Redesigning an antibody Fv against a DUF4351 domain

The surface this Fv covers on the DUF4351 domain-containing protein from Actinomycetes consists of a loop between two helices and, beside it, a patch of leucines bordered by charged side chains. All the structures and binding effects described here come from computation, and none has been measured.

Target sequence: MQAGTYEWKSDFALKHIAEGEARGEAKLLLTVLETRGFTIDDDLRERITTCQDHEQLHTWARRATTAESLDEVLS

Starting Fv: VH: QVQLQESGAELMKPGASVKLSCKTSGYTFTDYGIEWLKQRPGHGLEWVGEIRPGIGLIKYNEKFKGRATFTADTSSNMAYMQLSSLTTEDSAIYYCARTNSKSPGSIAYWGQGTSVTVSS VL: DIVMTQSPSSLSVSAGEKVTLSCKSSQSLLLSFLGKNYLAWYQQKPGQAPKLLIYGASTRASGVPDRFTGSGSGTDFTLTISSVQAEDLAVYYCQNYHTLRYTFGAGTKLELK

Predicted starting complex, target first:
Amino acid sequence: MQAGTYEWKSDFALKHIAEGEARGEAKLLLTVLETRGFTIDDDLRERITTCQDHEQLHTWARRATTAESLDEVLS
Amino acid sequence: QVQLQESGAELMKPGASVKLSCKTSGYTFTDYGIEWLKQRPGHGLEWVGEIRPGIGLIKYNEKFKGRATFTADTSSNMAYMQLSSLTTEDSAIYYCARTNSKSPGSIAYWGQGTSVTVSS
Amino acid sequence: DIVMTQSPSSLSVSAGEKVTLSCKSSQSLLLSFLGKNYLAWYQQKPGQAPKLLIYGASTRASGVPDRFTGSGSGTDFTLTISSVQAEDLAVYYCQNYHTLRYTFGAGTKLELK
């Protein structure tokens, strides 16, 4: 297997997997926020759904379990 | 035409329970939350809580927790609030209202209000 | 809970005058992530239910006349009526919906001379 060709296909597949994982994490975060009773307008939903930062999404999810405001979650 | 129609006035004694109803029409009942609010003269508006019938979520203002109970009947598009252990401080107009779809948490549609009077 | 303080408690003005109503919150209502303030204004005419005027601090609800303007951010908010009409006789309430528990101001009663 040529390193350049295999690396290209591997990078493409990893990028798609990472995007799918981030999208799944964003959906879970939105579920947690809604379960806590937060209201999510369309602008906020879009910003969360397009986030690709796994560590950020995890930080927000942990905060979402106890926060009293969206600003406490997303700050 | 979104409409919320509330039940009629209630005259109650201290210690009793009251159940207020809110009939909705003109929208898909399960798509929006129903807010309950209390208004006393001199005390303004006070949020009692919210029920989101489509996802089964209920949220109470802590001040009313244990005394207020929200239910909904999706087959009849009815929301209900029961308030127990009534005191004269519960004498108020109670509103049911629907959240604003464009900025949820703000309140776009209001019932006409139900007067509850608690006296010995 | 976020305390909402409105001032003045009442005022009396002539038709055509400009009116400014104040609403102050004990904590910021700004969601910094989006730059949005979660503050609403309501009008309640005698014998009627409240009516939504402004949401998001500055966005007029459908059917609300242009003379009603919401402004401010964070903890200080203003409702301005640029030229008061006879039909504007009402109590005006502000509402926090930034936290999980919604809170209202005590209201400002607008009277016409």

Heavy and light chain residues carry the prefixes H: and L:, target residues carry none, and numbering runs sequentially along each chain.

In the starting model, H:R52 hydrogen bonds to the loop backbone at G37 and F38, with H:K59, H:P104 and L:L100 gathered around the same loop. CDR-L1 lays L:L31, L:F33 and L:L34 over the patch formed by L44, L70 and L74, while L:K36 pairs with D41 and D43. Each round mutates the best design so far, the template, and is judged against it.

We begin with H:L57N + L:L31E + L:F33M, which is predicted to bind the target far more loosely. In the template, H:L57 rests on T35, L:L31 on L70 and D71, and L:F33 against L44, R47, W60 and L74. The variant gives no reliable complex to inspect. A glutamate beside both a leucine and the acidic D71 is a plausible liability, but the three mutations cannot be separated.

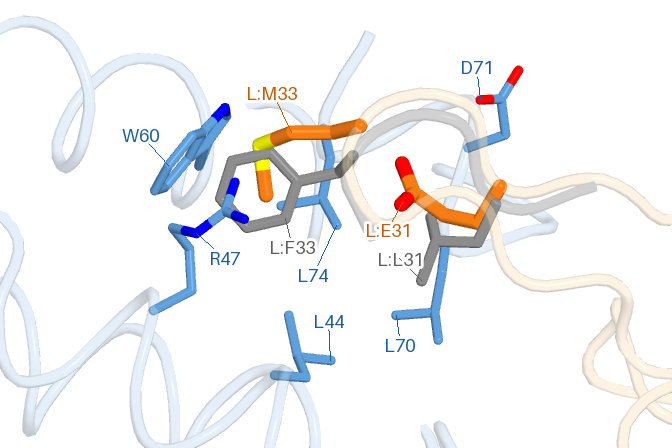
L:F33M and L:L31E near L44, R47, W60, L70, D71 and L74, with old side chains in gray, new ones in orange and target residues in blue. Only one of the repeated predictions is pictured each time, with dashes for its possible hydrogen bonds; a bond that most other predictions lack is treated as absent in the text.

If H:R52S + L:L100R is tested, it should come out behind the template. Serine at H:52 falls short of the target, giving up the arginine's hydrogen bonds to G37 and F38. L:R100 gains a salt bridge to E68 and a hydrogen bond to the backbone of R36, but loses the leucine's main-chain bond to E68 and brings positive charge close to R36. Either site could account for the loss.

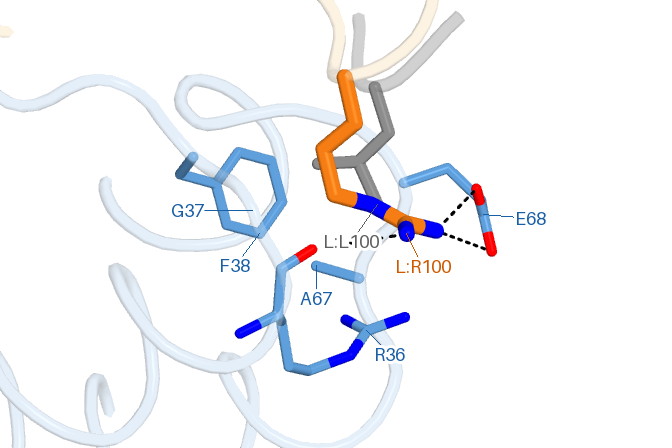
L:L100R with R36, G37, F38, A67 and E68.

In our calculations, H:K59G + L:L100I weakens binding. H:K59 lies against G37 and hydrogen bonds to its backbone, whereas glycine makes no lasting contact. Isoleucine in CDR-L3 keeps the main-chain bond to E68 and the packing on R36, G37 and F38, but no longer packs against E68. Both mutations thin the cover around the loop, which may be the cost.

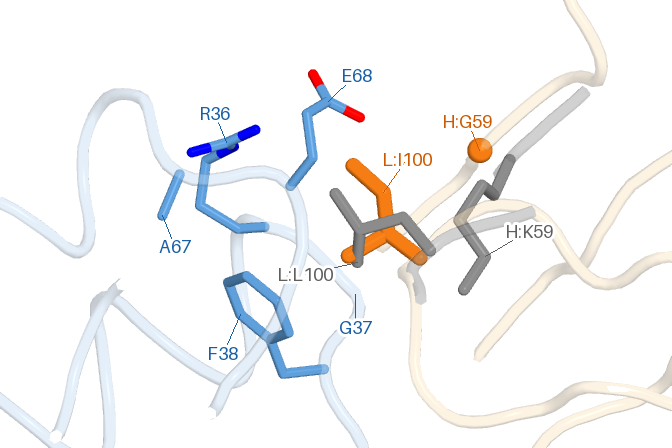
L:L100I and H:K59G with R36, G37, F38, A67 and E68.

With H:K59R alone, the Fv is predicted to hold the target more tightly. The arginine still lies against G37 but lacks the lysine's hydrogen bond, so the contacts do not explain the gain. A flat guanidinium group may simply sit well over a glycine, where the backbone is exposed. This variant becomes the template.

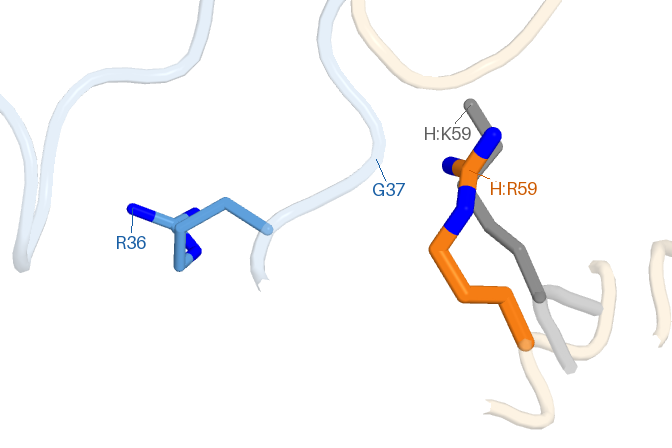
H:K59R beside R36 and G37.

H:P104N + L:K36N is expected to fall behind the new template. The proline in CDR-H3 sits on T39 and D41, while its replacement only grazes F38, T39 and I40. L:K36 trades salt bridges to D41 and D43 for a neutral hydrogen bond to D41. L:Y38 and L:Y97 pick up contact with T39, apparently too little to make up for the lost packing and charge pairing.

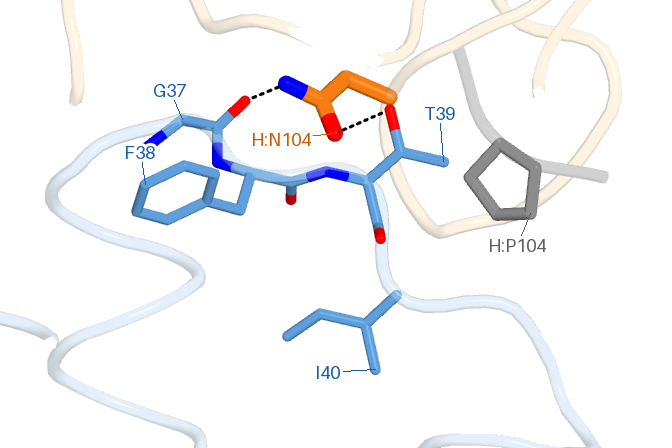
H:P104N near G37, F38, T39 and I40, with the old binder laid onto the new pose.

The calculations predict much weaker binding for H:R59N + H:K102R + H:G105T. H:R59 covers G37 in the template, while H:K102 and H:G105 only brush D41 and T39, respectively. No convincing pose emerges for the variant. Shortening H:59 may uncover G37, and replacing a glycine may strain CDR-H3, but neither idea is tested separately.

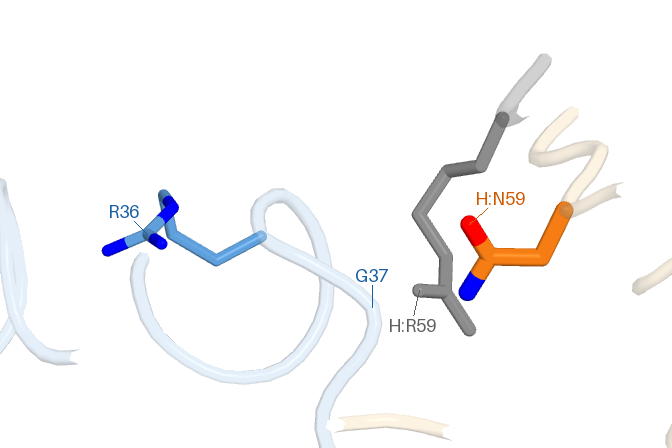
H:R59N beside R36 and G37.

For L:S32K + L:F33L, the prediction is tighter binding. The lysine keeps the serine's main-chain hydrogen bond to D71 and replaces its side-chain hydrogen bond with a salt bridge and packing against the same aspartate. Leucine at L:33 still reaches R47, W60 and L74, though it loses contact with L44 and a main-chain bond to R47. The new charge pair is the likelier source of the gain, but the mutations arrive together, and both are carried forward.

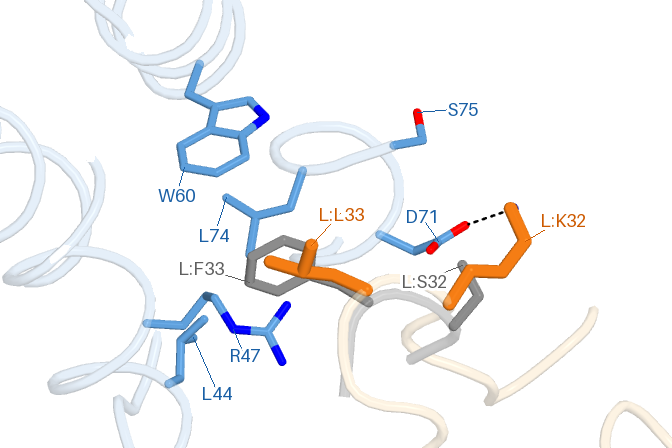
L:F33L and L:S32K with L44, R47, W60, D71, L74 and S75.

On testing, L:L31F + L:Y38L + L:H98N should come out ahead of that template. Phenylalanine keeps the leucine's contacts with L70, D71 and L74 and extends to L44. The other two side chains withdraw: L:L38 gives up the tyrosine's contact with L70, and L:N98 only skims E68, S69 and L70 where the histidine lay against S69 and D71. Nearby, L:L33 leaves W60 and L:L34 leaves R47. My reading is that the ring fills the leucine patch better, although its contribution is not isolated. All three join the template.

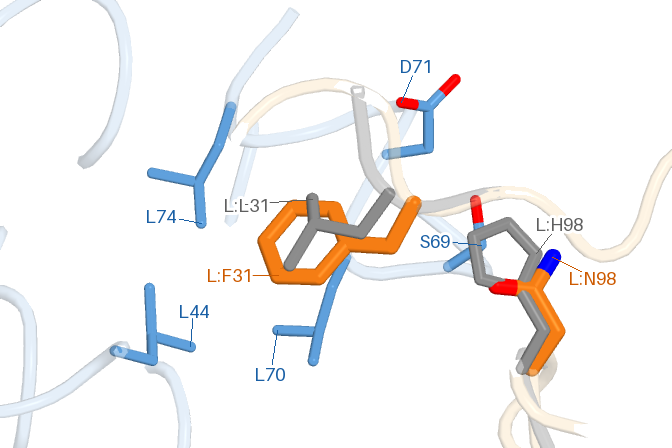
L:L31F and L:H98N with L44, S69, L70, D71 and L74.

In the modelling, H:L57Y + L:L34S + L:L100F weakens binding severely. H:L57 is by now only marginally in contact, but L:L34 lies against D43 and L44, and L:L100 fits among R36, G37, F38 and E68. The variant cannot be placed with confidence. Serine would offer L44 little nonpolar surface, and a ring at L:100 may crowd the loop.

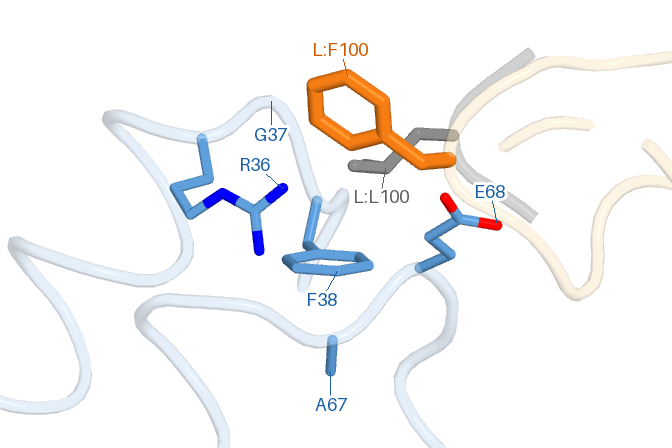
L:L100F with R36, G37, F38, A67 and E68.

The single mutation L:L33N is predicted to loosen the Fv's hold greatly. The asparagine keeps the leucine's contact with L74 and even adds hydrogen bonds to R47 and the backbone of L74, but next door L:K32 loses its salt bridge to D71. Extra hydrogen bonds need not pay: an amide is costly to strip of water beside a hydrophobic patch, and here it also seems to unsettle a neighbouring charge pair.

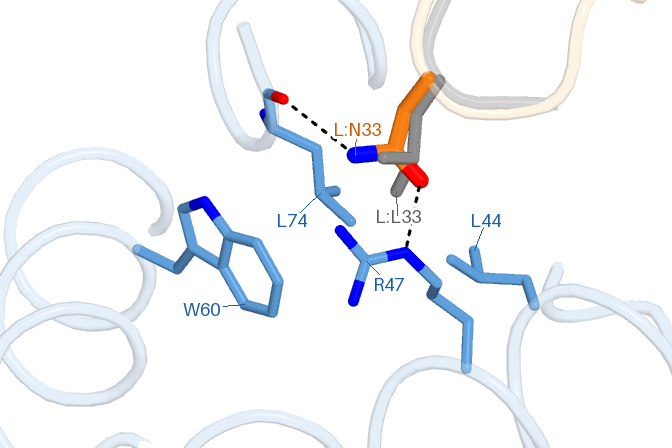
L:L33N with L44, R47, W60 and L74.

Were H:T99I tested, it should finish about level with the template. The threonine in CDR-H3 makes no consistent contact, and isoleucine only just reaches T39, probably burying too little surface to matter. The template keeps its threonine.

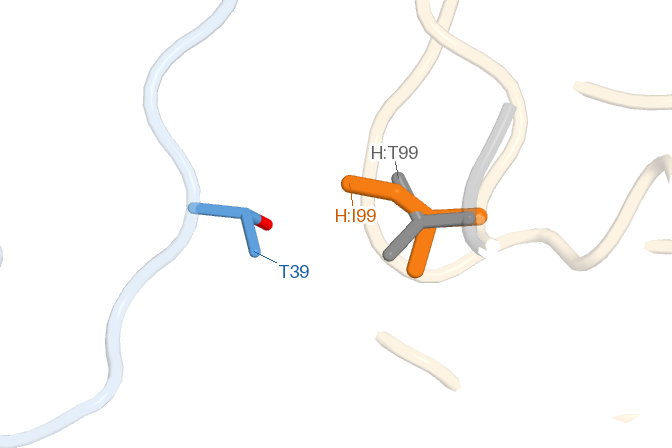
H:T99I beside T39.

Our calculations have L:K36P + L:T99N + L:L100Y binding far more weakly. In the template L:K36 pairs with D41 and D43, L:T99 lightly touches E68 and S69, and L:L100 nestles against the loop. The variant has no dependable pose. Proline removes the charge and constrains the CDR-L1 backbone, while tyrosine adds bulk at L:100, and either could be responsible.

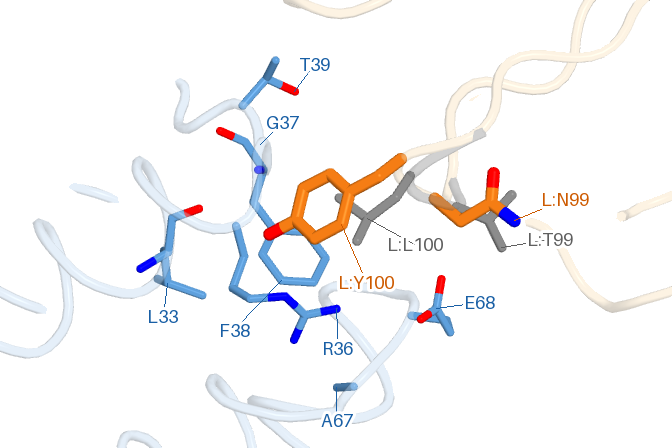
L:L100Y and L:T99N with the target's L33, R36, G37, F38, T39, A67 and E68, the variant laid onto the earlier design's pose.

With L:K32R + L:T99N + L:L100D, predicted binding is much looser. Again the complex is too uncertain to read. Arginine preserves the charge that L:K32 presents to D71, and L:T99 has little contact to lose. I would therefore suspect the aspartate, which replaces the leucine's packing on F38 and E68 with a negative charge near that glutamate.

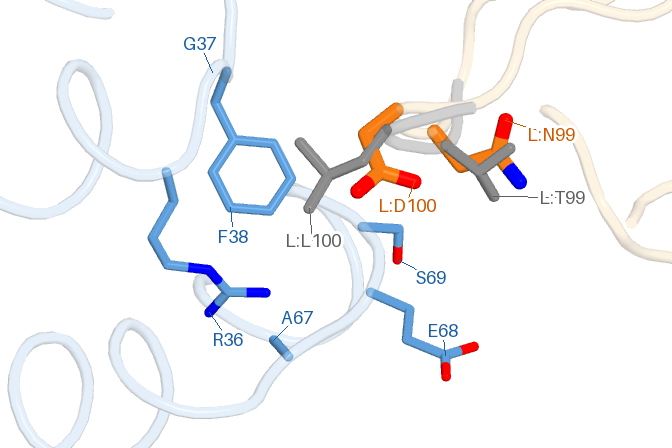
L:L100D and L:T99N with R36, G37, F38, A67, E68 and S69.

H:R52I on its own is expected to land far behind the template. The arginine donates hydrogen bonds to the backbone of G37 and F38, which an isoleucine side chain cannot do, and without it no credible pose is found. This suggests that H:R52 anchors the Fv on the loop, in keeping with the earlier loss when serine stood here.

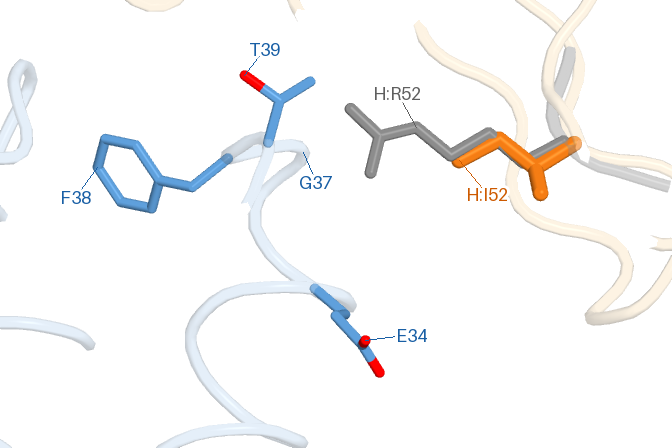
H:R52I near E34, G37, F38 and T39, with the variant laid onto the earlier design's pose.

L:F31P + L:L100F is computed to weaken binding sharply. The template's L:F31 spans L44, L70, D71 and L74, and L:L100 covers the loop and E68, while the variant yields no trustworthy complex. Proline could hardly cover the same patch and may distort CDR-L1, and the ring at L:100 may again be too large.

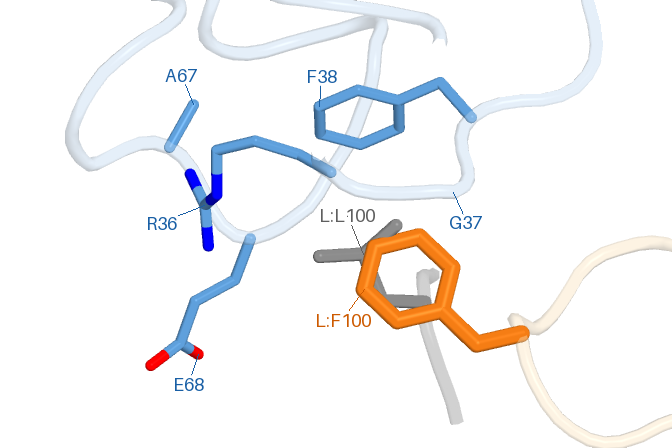
L:L100F among R36, G37, F38, A67 and E68.

The best design is thus the template from round eight, carrying H:K59R + L:L31F + L:S32K + L:F33L + L:Y38L + L:H98N. It is predicted to bind far better than the starting Fv, and its interface is modelled with confidence.

Final Fv: VH: QVQLQESGAELMKPGASVKLSCKTSGYTFTDYGIEWLKQRPGHGLEWVGEIRPGIGLIRYNEKFKGRATFTADTSSNMAYMQLSSLTTEDSAIYYCARTNSKSPGSIAYWGQGTSVTVSS VL: DIVMTQSPSSLSVSAGEKVTLSCKSSQSLLFKLLGKNLLAWYQQKPGQAPKLLIYGASTRASGVPDRFTGSGSGTDFTLTISSVQAEDLAVYYCQNYNTLRYTFGAGTKLELK

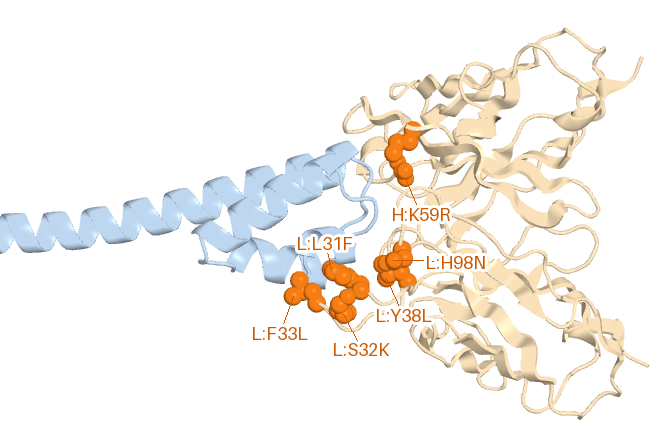
The final complex, with the target in pale blue, the Fv in pale orange and side chains that differ from the start as orange spheres.

The predictions favor a binder that holds both the loop and the leucine patch. On the loop, they favor arginine at H:52 to hydrogen bond to the backbone of G37 and F38, and arginine at H:59 to lie over G37. H:P104 on T39 and D41 and L:L100 between the loop and E68 complete that grip. Every replacement at L:100, whether charged, aromatic or beta-branched, belongs to a variant with weaker predicted binding, though always alongside other mutations.

On the patch, they favor nonpolar side chains, with L:F31 across L44, L70 and L74, L:L33 on L74 and L:L34 on L44, flanked by lysines at L:32 for D71 and L:36 for D41 and D43. The clearest things to avoid, each shown by a single mutation, are removing the hydrogen bond donor at H:52 and putting asparagine at L:33. Less certainly, the predictions argue against acidic side chains facing D71 or E68, and against proline at the contact positions of CDR-L1.